# Reading a minibinder's interface with a HigB toxin

Target, an alphaproteobacterial HigB family toxin from a type II toxin-antitoxin system: MADWHTTTSDADWNNFSELKATFNSADYVTNGKIVFDVGGNKYRIVGLVGFRTKRVFILFVGTHAEYDAMDVAKL

Starting binder, 80 residues: SLKLALAAILEVLVQLADALKKKNPGKPVTWTFFVNIPIKDEGSGKLYDFEVEVEVNSGMSDEEIKREFYKKVDEALAQQ

The predicted pose of the binder on its target:
Amino acid sequence: MADWHTTTSDADWNNFSELKATFNSADYVTNGKIVFDVGGNKYRIVGLVGFRTKRVFILFVGTHAEYDAMDVAKL
Amino acid sequence: SLKLALAAILEVLVQLADALKKKNPGKPVTWTFFVNIPIKDEGSGKLYDFEVEVEVNSGMSDEEIKREFYKKVDEALAQQ
Repeated sequence: MADWHTTTSDADWNNFSELKATFNSADYVTNGKIVFDVGGNKYRIVGLVGFRTKRVFILFVGTHAEYDAMDVAKL
Repeated sequence: SLKLALAAILEVLVQLADALKKKNPGKPVTWTFFVNIPIKDEGSGKLYDFEVEVEVNSGMSDEEIKREFYKKVDEALAQQ
């Protein structure tokens, strides 16, 4: 009998929704850019996330205020 | 500052590894992080290119991740 499963996909994130389910402080912004809240909500980190390639490019690190003052689209 | 930026990045690496471990504790996976943070020289305002590439496996401990991350940071700074 053939088993229906996606064990490799289940072991890793394939999209933002799966990442959000296990990294609840992450929020999707635009064009693959995801913002992460760290340091007890004091810092923001923006990463360009490639789910297929399993790569993250860190584009921005700053305080909450610095993040609010900048334009993520320009990263 | 550079010190604060590096600490924040390390926290993301650790939290991502922990989240991946919780998703499937029996099957570790590897993600690659590329860090290109402009470092402004305080006096001149000059921006240095700071490039770090680090692989994080969800089976790594927090200490192993920290050690590997700062090893790559030290190598990058030595090239400045």

The binder's first helix lies across a hydrophobic patch that includes target Trp13, Phe23, Phe36 and Ile45. Its first strand pairs, backbone to backbone, with target Lys54 through Ile58. All structures and effects on binding here are computed, so treat them as reasonable guesses rather than measurements. Each step starts from the best design so far and is compared with it.

## Where helix and strand meet target Trp13 and Val56

Step 1 combines Lys23→Gly and Phe33→Pro. Binder Lys23 rests against target Asp12 and Trp13, and binder Phe33 against target Val56. The pair renders the binder far less sticky in the prediction and is dropped. Both replacements only graze the target, and the binder shifts. Glycine tends to loosen helices and proline disrupts strands, so either could be responsible.

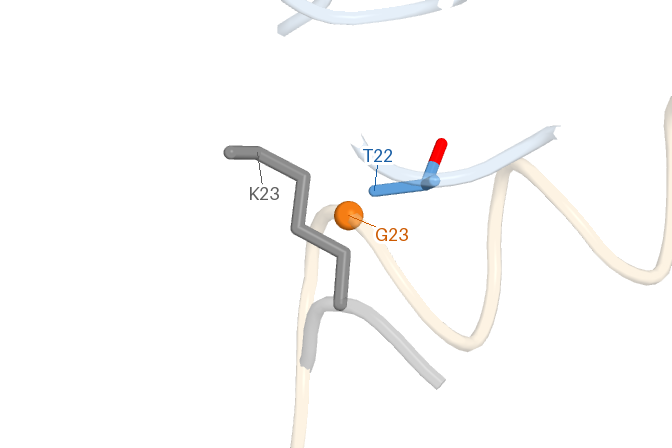
Lys23→Gly near target Thr22, with the old binder laid onto the new pose, the old side chain gray, the new one orange and the target blue. Throughout, dashed lines are the polar contacts of just the one model drawn; only those that persist from model to model count as bonds in the text.

Step 2 makes Leu16→Ile and Trp31→Lys. Binder Leu16 touches target Trp13 and Phe23. Binder Trp31 hydrogen-bonds to target Asp12 and nestles among target Trp13, Val49, Phe51 and Lys54 through Val56. In a word, the prediction is worse, and by a wide margin. No reliable placement emerges, so contacts cannot explain the result, and neither change stays.

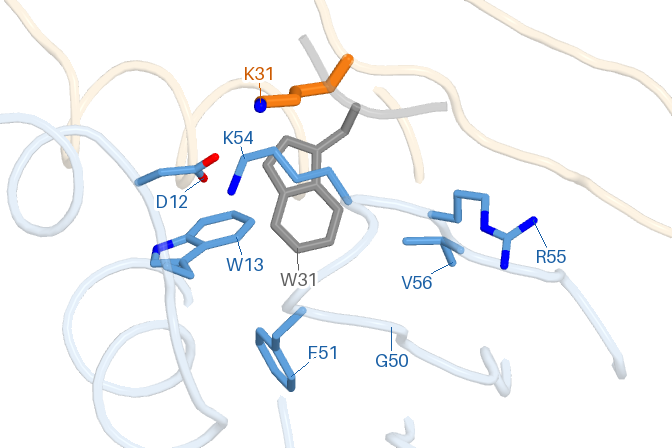
Trp31→Lys, laid onto the earlier pose, among target Asp12, Trp13, Phe51, Lys54 and Val56.

Step 3 changes that tryptophan alone, Trp31→Glu. This is predicted to leave the binder far less potent and is discarded. Binder Glu31 forms a salt bridge with target Lys54, but the binder moves and its strand pairs in a different register. The large ring probably both fills the pocket and holds the strand in place.

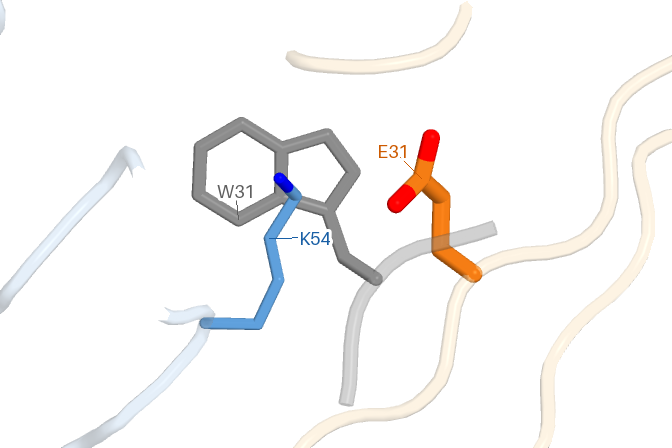
Trp31→Glu beside target Lys54, with the old binder laid onto the new pose.

## The helix face and strand position 34

Step 4 tries Ala5→Arg, early in the helix, where alanine just brushes target Val61. The modelled binder becomes stickier, and the change is kept. Binder Arg5 lies against target Val61, hydrogen-bonds to its backbone and forms a salt bridge with target Glu66. Arginine seems suited to this edge, with a long stem for packing and a charged tip for polar partners.

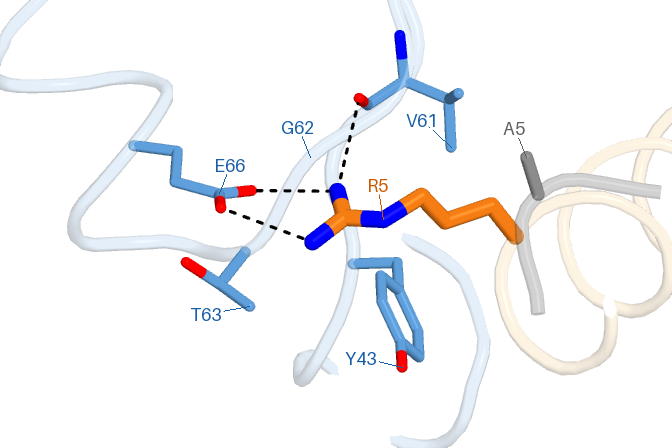
Ala5→Arg with target Tyr43, Val61, Gly62, Thr63 and Glu66.

Step 5 pairs Arg5→Leu, at that same site, with Phe34→Lys, replacing a ring that leans on target Arg55 and Phe57. Put briefly, the prediction is far worse, so both are dropped. Binder Leu5 still touches target Val61, and binder Lys34 keeps the strand pairing. Losing arginine's hydrogen bond and salt bridge is a likely cause, though this step does not isolate it.

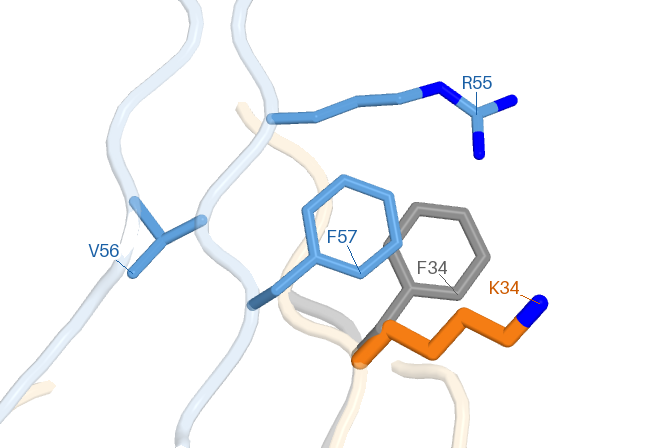
Phe34→Lys beside target Arg55, Val56 and Phe57.

Step 6 makes Val12→Leu and Leu16→Phe in mid-helix. The valine touches target Phe36, Val38 and Ile45, and the leucine target Trp13 and Phe23. Together they are expected to render the binder more potent, and both carry forward. Binder Leu12 trades target Val38 for Phe23, while binder Phe16 adds target Phe36 and Val56. The larger side chains probably fill this aromatic patch more completely.

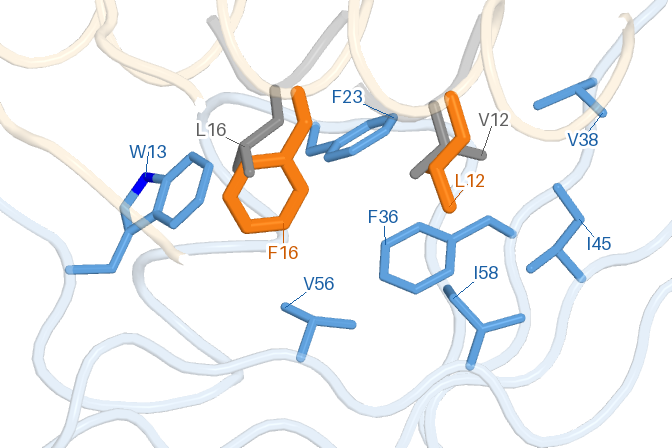
Val12→Leu and Leu16→Phe among target Trp13, Phe23, Phe36, Ile45 and Val56.

Step 7 combines Phe16→Leu with Phe34→Val, replacing the rings in the aromatic patch and beside target Arg55. The binder is predicted to be less sticky, so both rings stay. Binder Leu16 no longer reaches target Phe36 or Val56, and binder Val34 loses target Arg55. Looser packing under the helix may explain it, but this step alone cannot separate the changes.

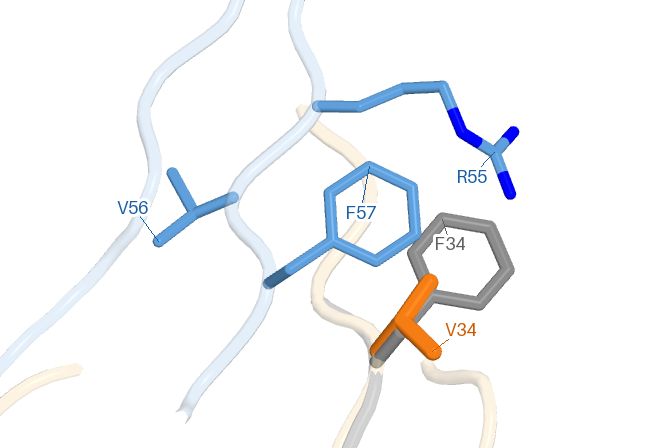
Phe34→Val beside target Arg55, Val56 and Phe57.

## Along the paired strand

Step 8 tries Thr32→Ile, where the binder's backbone hydrogen-bonds to target Lys54 and Val56. The word for this prediction is neutral, and threonine stays. Isoleucine preserves those bonds and adds contact with target Arg55, which suggests that the backbone does most of the work here.

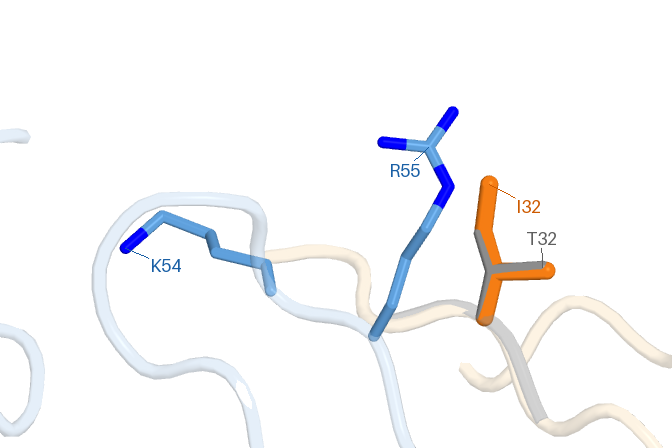
Thr32→Ile next to target Lys54 and Arg55.

Step 9 makes Trp31→Arg and Phe33→Met, exchanging the rings in the pocket by target Trp13 and on target Val56. Computed potency falls far below that of the best design so far, and neither is kept. Binder Met33 still touches target Val56. Binder Arg31 forms a salt bridge with target Asp12, but loses most pocket contacts and sits near the positive target Lys54. Charge again seems a poor substitute for tryptophan's broad surface.

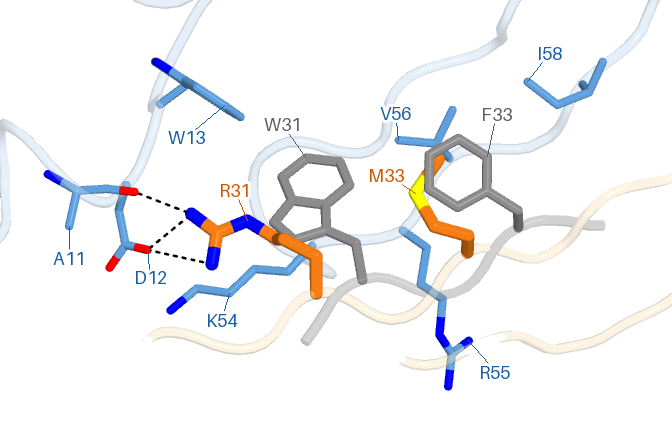
Trp31→Arg and Phe33→Met among target Asp12, Trp13, Lys54, Val56 and Ile58.

Step 10 tries Ile39→Leu, further along the strand, where the binder has no lasting contact with the target. The modelled binder is no more or less sticky, so isoleucine remains. Leucine finds no steady partner either, presumably because this position lies outside the interface.

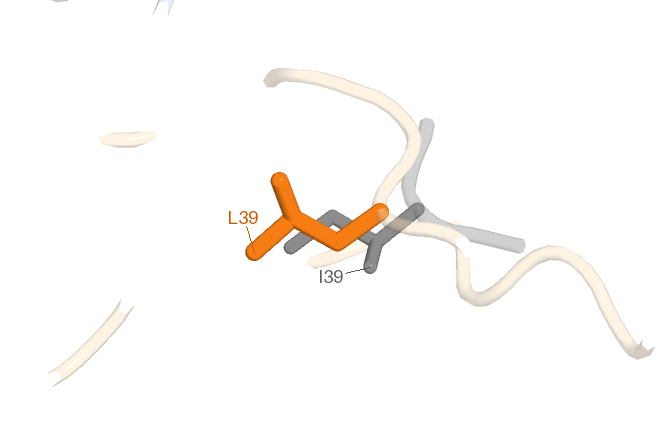
Ile39→Leu, with no target residue close enough to draw.

Step 11 combines Ile9→Val and Phe34→Arg. The isoleucine, on the helix, touches target Val61, and the phenylalanine target Arg55 and Phe57. In a word, the predicted effect is neutral, and neither is adopted. Binder Val9 still reaches target Val61. Binder Arg34 brings a like charge near target Arg55, which gains a salt bridge with binder Glu53, so these effects may offset each other.

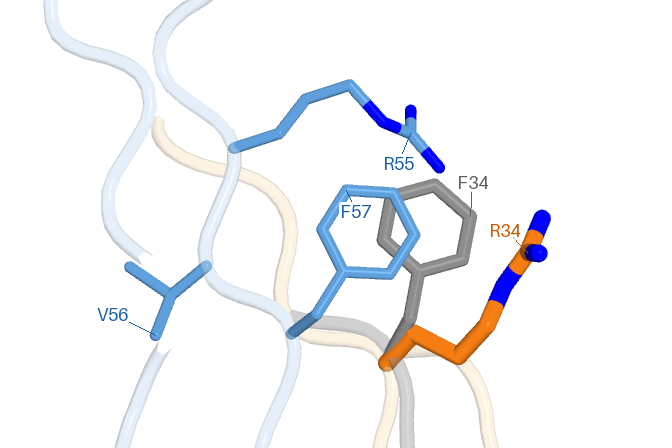
Phe34→Arg beside target Arg55, Val56 and Phe57.

Step 12 makes Gln15→Ile, on the helix against target Phe23, and Phe33→Glu, against target Val56. The pair is expected to make the binder much less potent and is set aside. Both contacts persist, so they explain little. Burying a negative charge against valine is a plausible cost, though the helix change may contribute.

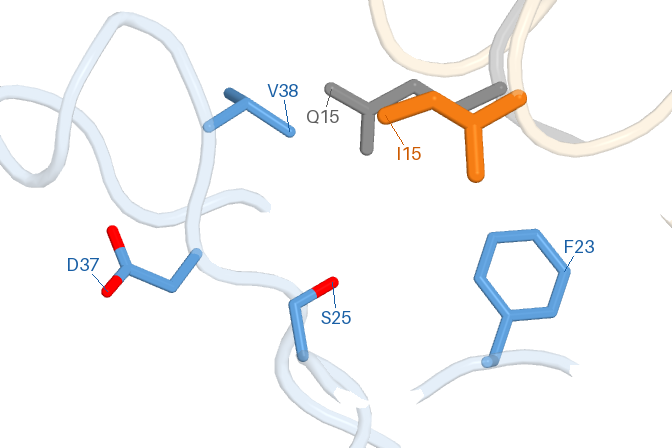
Gln15→Ile with target Phe23, Ser25, Asp37 and Val38.

Step 13 tries Phe34→Val alone, removing the ring from target Arg55 and Phe57. Predicted stickiness is about the same, and the change is not retained. Valine keeps the backbone pairing and the contact with target Phe57, while binder Thr32 and Glu53 engage target Arg55. This points to Phe16→Leu as the cost in step 7.

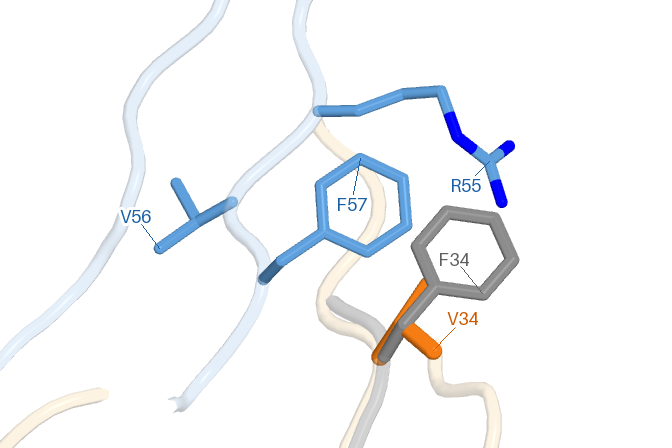
Phe34→Val with target Arg55, Val56 and Phe57.

## The hydrophobic patch and the neighbouring loop

Step 14 joins the same Phe34→Val to Leu12→Val, where leucine touches target Phe23, Phe36 and Ile45. The one-word prediction is worse, and both are dropped. Binder Val12 regains target Val38 but loses target Phe23. Since Phe34→Val alone is neutral, leucine's extra reach probably matters.

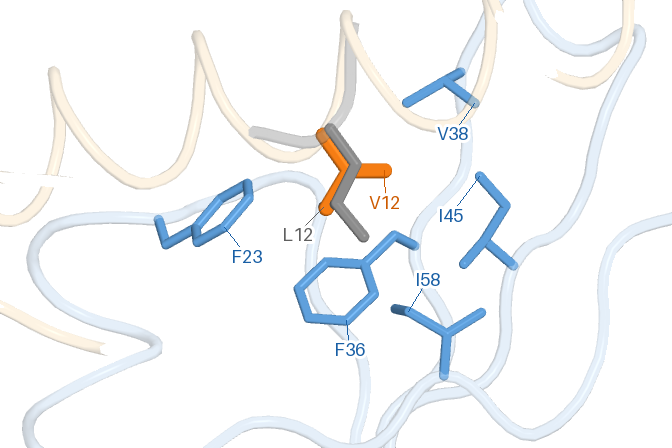
Leu12→Val among target Phe23, Phe36, Val38, Ile45 and Ile58.

Step 15 makes Val29→Leu and Phe34→Lys. The valine, in the binder's loop, touches target Ala11 and Asp12, and the phenylalanine target Arg55 and Phe57. The pair is predicted to render the binder more potent, and both are kept. Binder Leu29 has the same partners as valine. Binder Lys34 releases target Arg55, which meets binder Thr32 and Glu53 instead. That rearrangement also occurs in the neutral step 13, so the contacts do not explain the gain, and neither change can claim it alone.

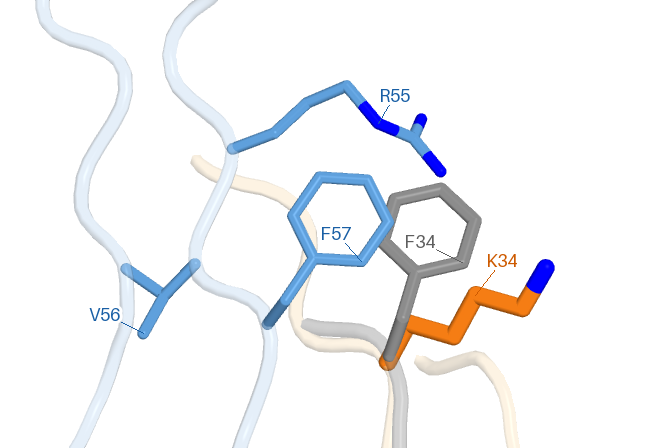
Phe34→Lys with target Arg55, Val56 and Phe57.

Step 16 combines two helix changes, Ala8→Leu and Phe16→Leu. The alanine touches target Tyr43, and the phenylalanine target Trp13, Phe23 and Val56. The modelled binder turns less sticky, so neither stays. Binder Leu8 adds target Val38 and Val61, while binder Leu16 loses target Val56. The added packing apparently fails to make up for the missing ring.

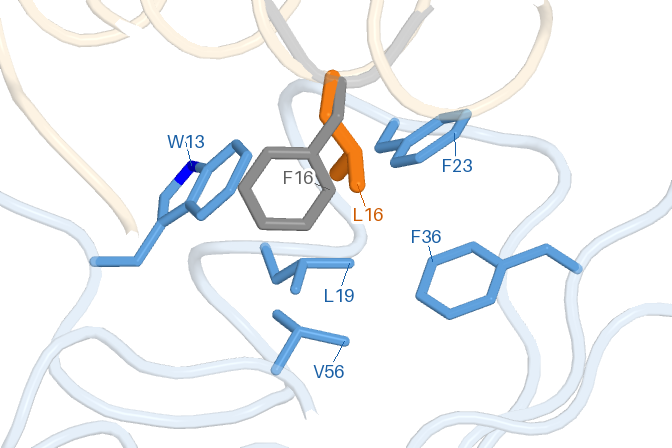
Phe16→Leu among target Trp13, Leu19, Phe23, Phe36 and Val56.

Step 17 tries Phe33→Ser, where the ring now covers target Val56 and Ile58. In short, the prediction is far worse, and phenylalanine stays. Serine scarcely reaches target Val56, and binder Trp31 loses its hydrogen bond to target Asp12. A small polar side chain probably leaves a gap that also unsettles the neighbouring pocket.

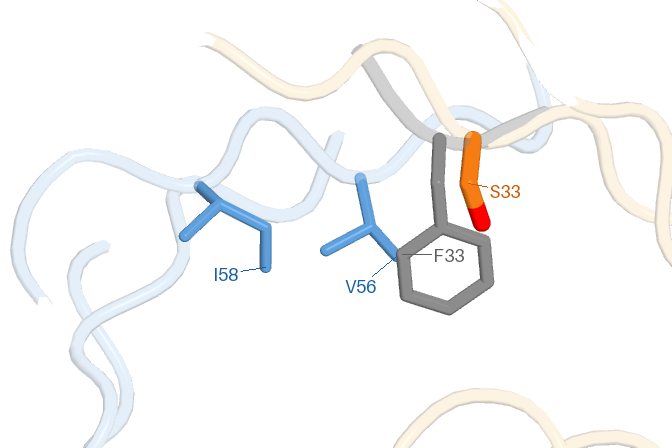
Phe33→Ser beside target Val56 and Ile58.

## The whole interface

The best design overall comes from step 15 and carries Ala5→Arg, Val12→Leu, Leu16→Phe, Val29→Leu and Phe34→Lys. It is predicted to bind far better than the start, with a confidently modelled interface.

Final binder: SLKLRLAAILELLVQFADALKKKNPGKPLTWTFKVNIPIKDEGSGKLYDFEVEVEVNSGMSDEEIKREFYKKVDEALAQQ

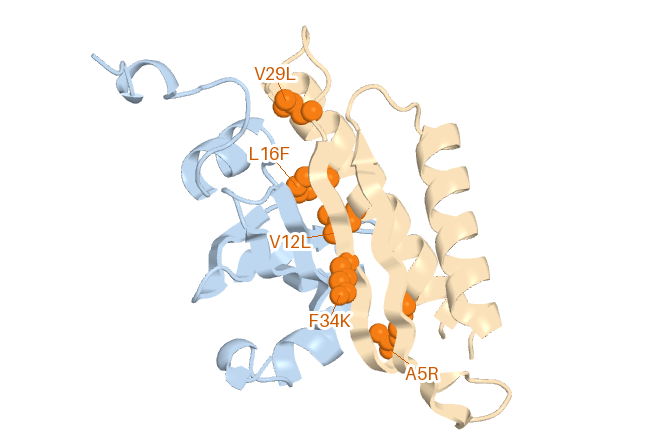
The whole final complex, with the target pale blue, the binder pale orange and side chains that differ from the start as orange spheres.

Against this target, the predictions favor a binder strand paired with target Lys54 through Ile58 and anchored by large aromatics, binder Trp31 and Phe33. On the binder's helix, they favor Leu12 and Phe16 to fill the patch around target Phe23, and Arg5 to reach target Val61 and Glu66. Binder Leu29 and Lys34 are favored as a pair, while binder positions 9, 32, 34 and 39 appear to tolerate some variation. The predictions argue against shrinking binder residues 12 or 16, putting a charge at 31, or giving up hydrophobic bulk at 33.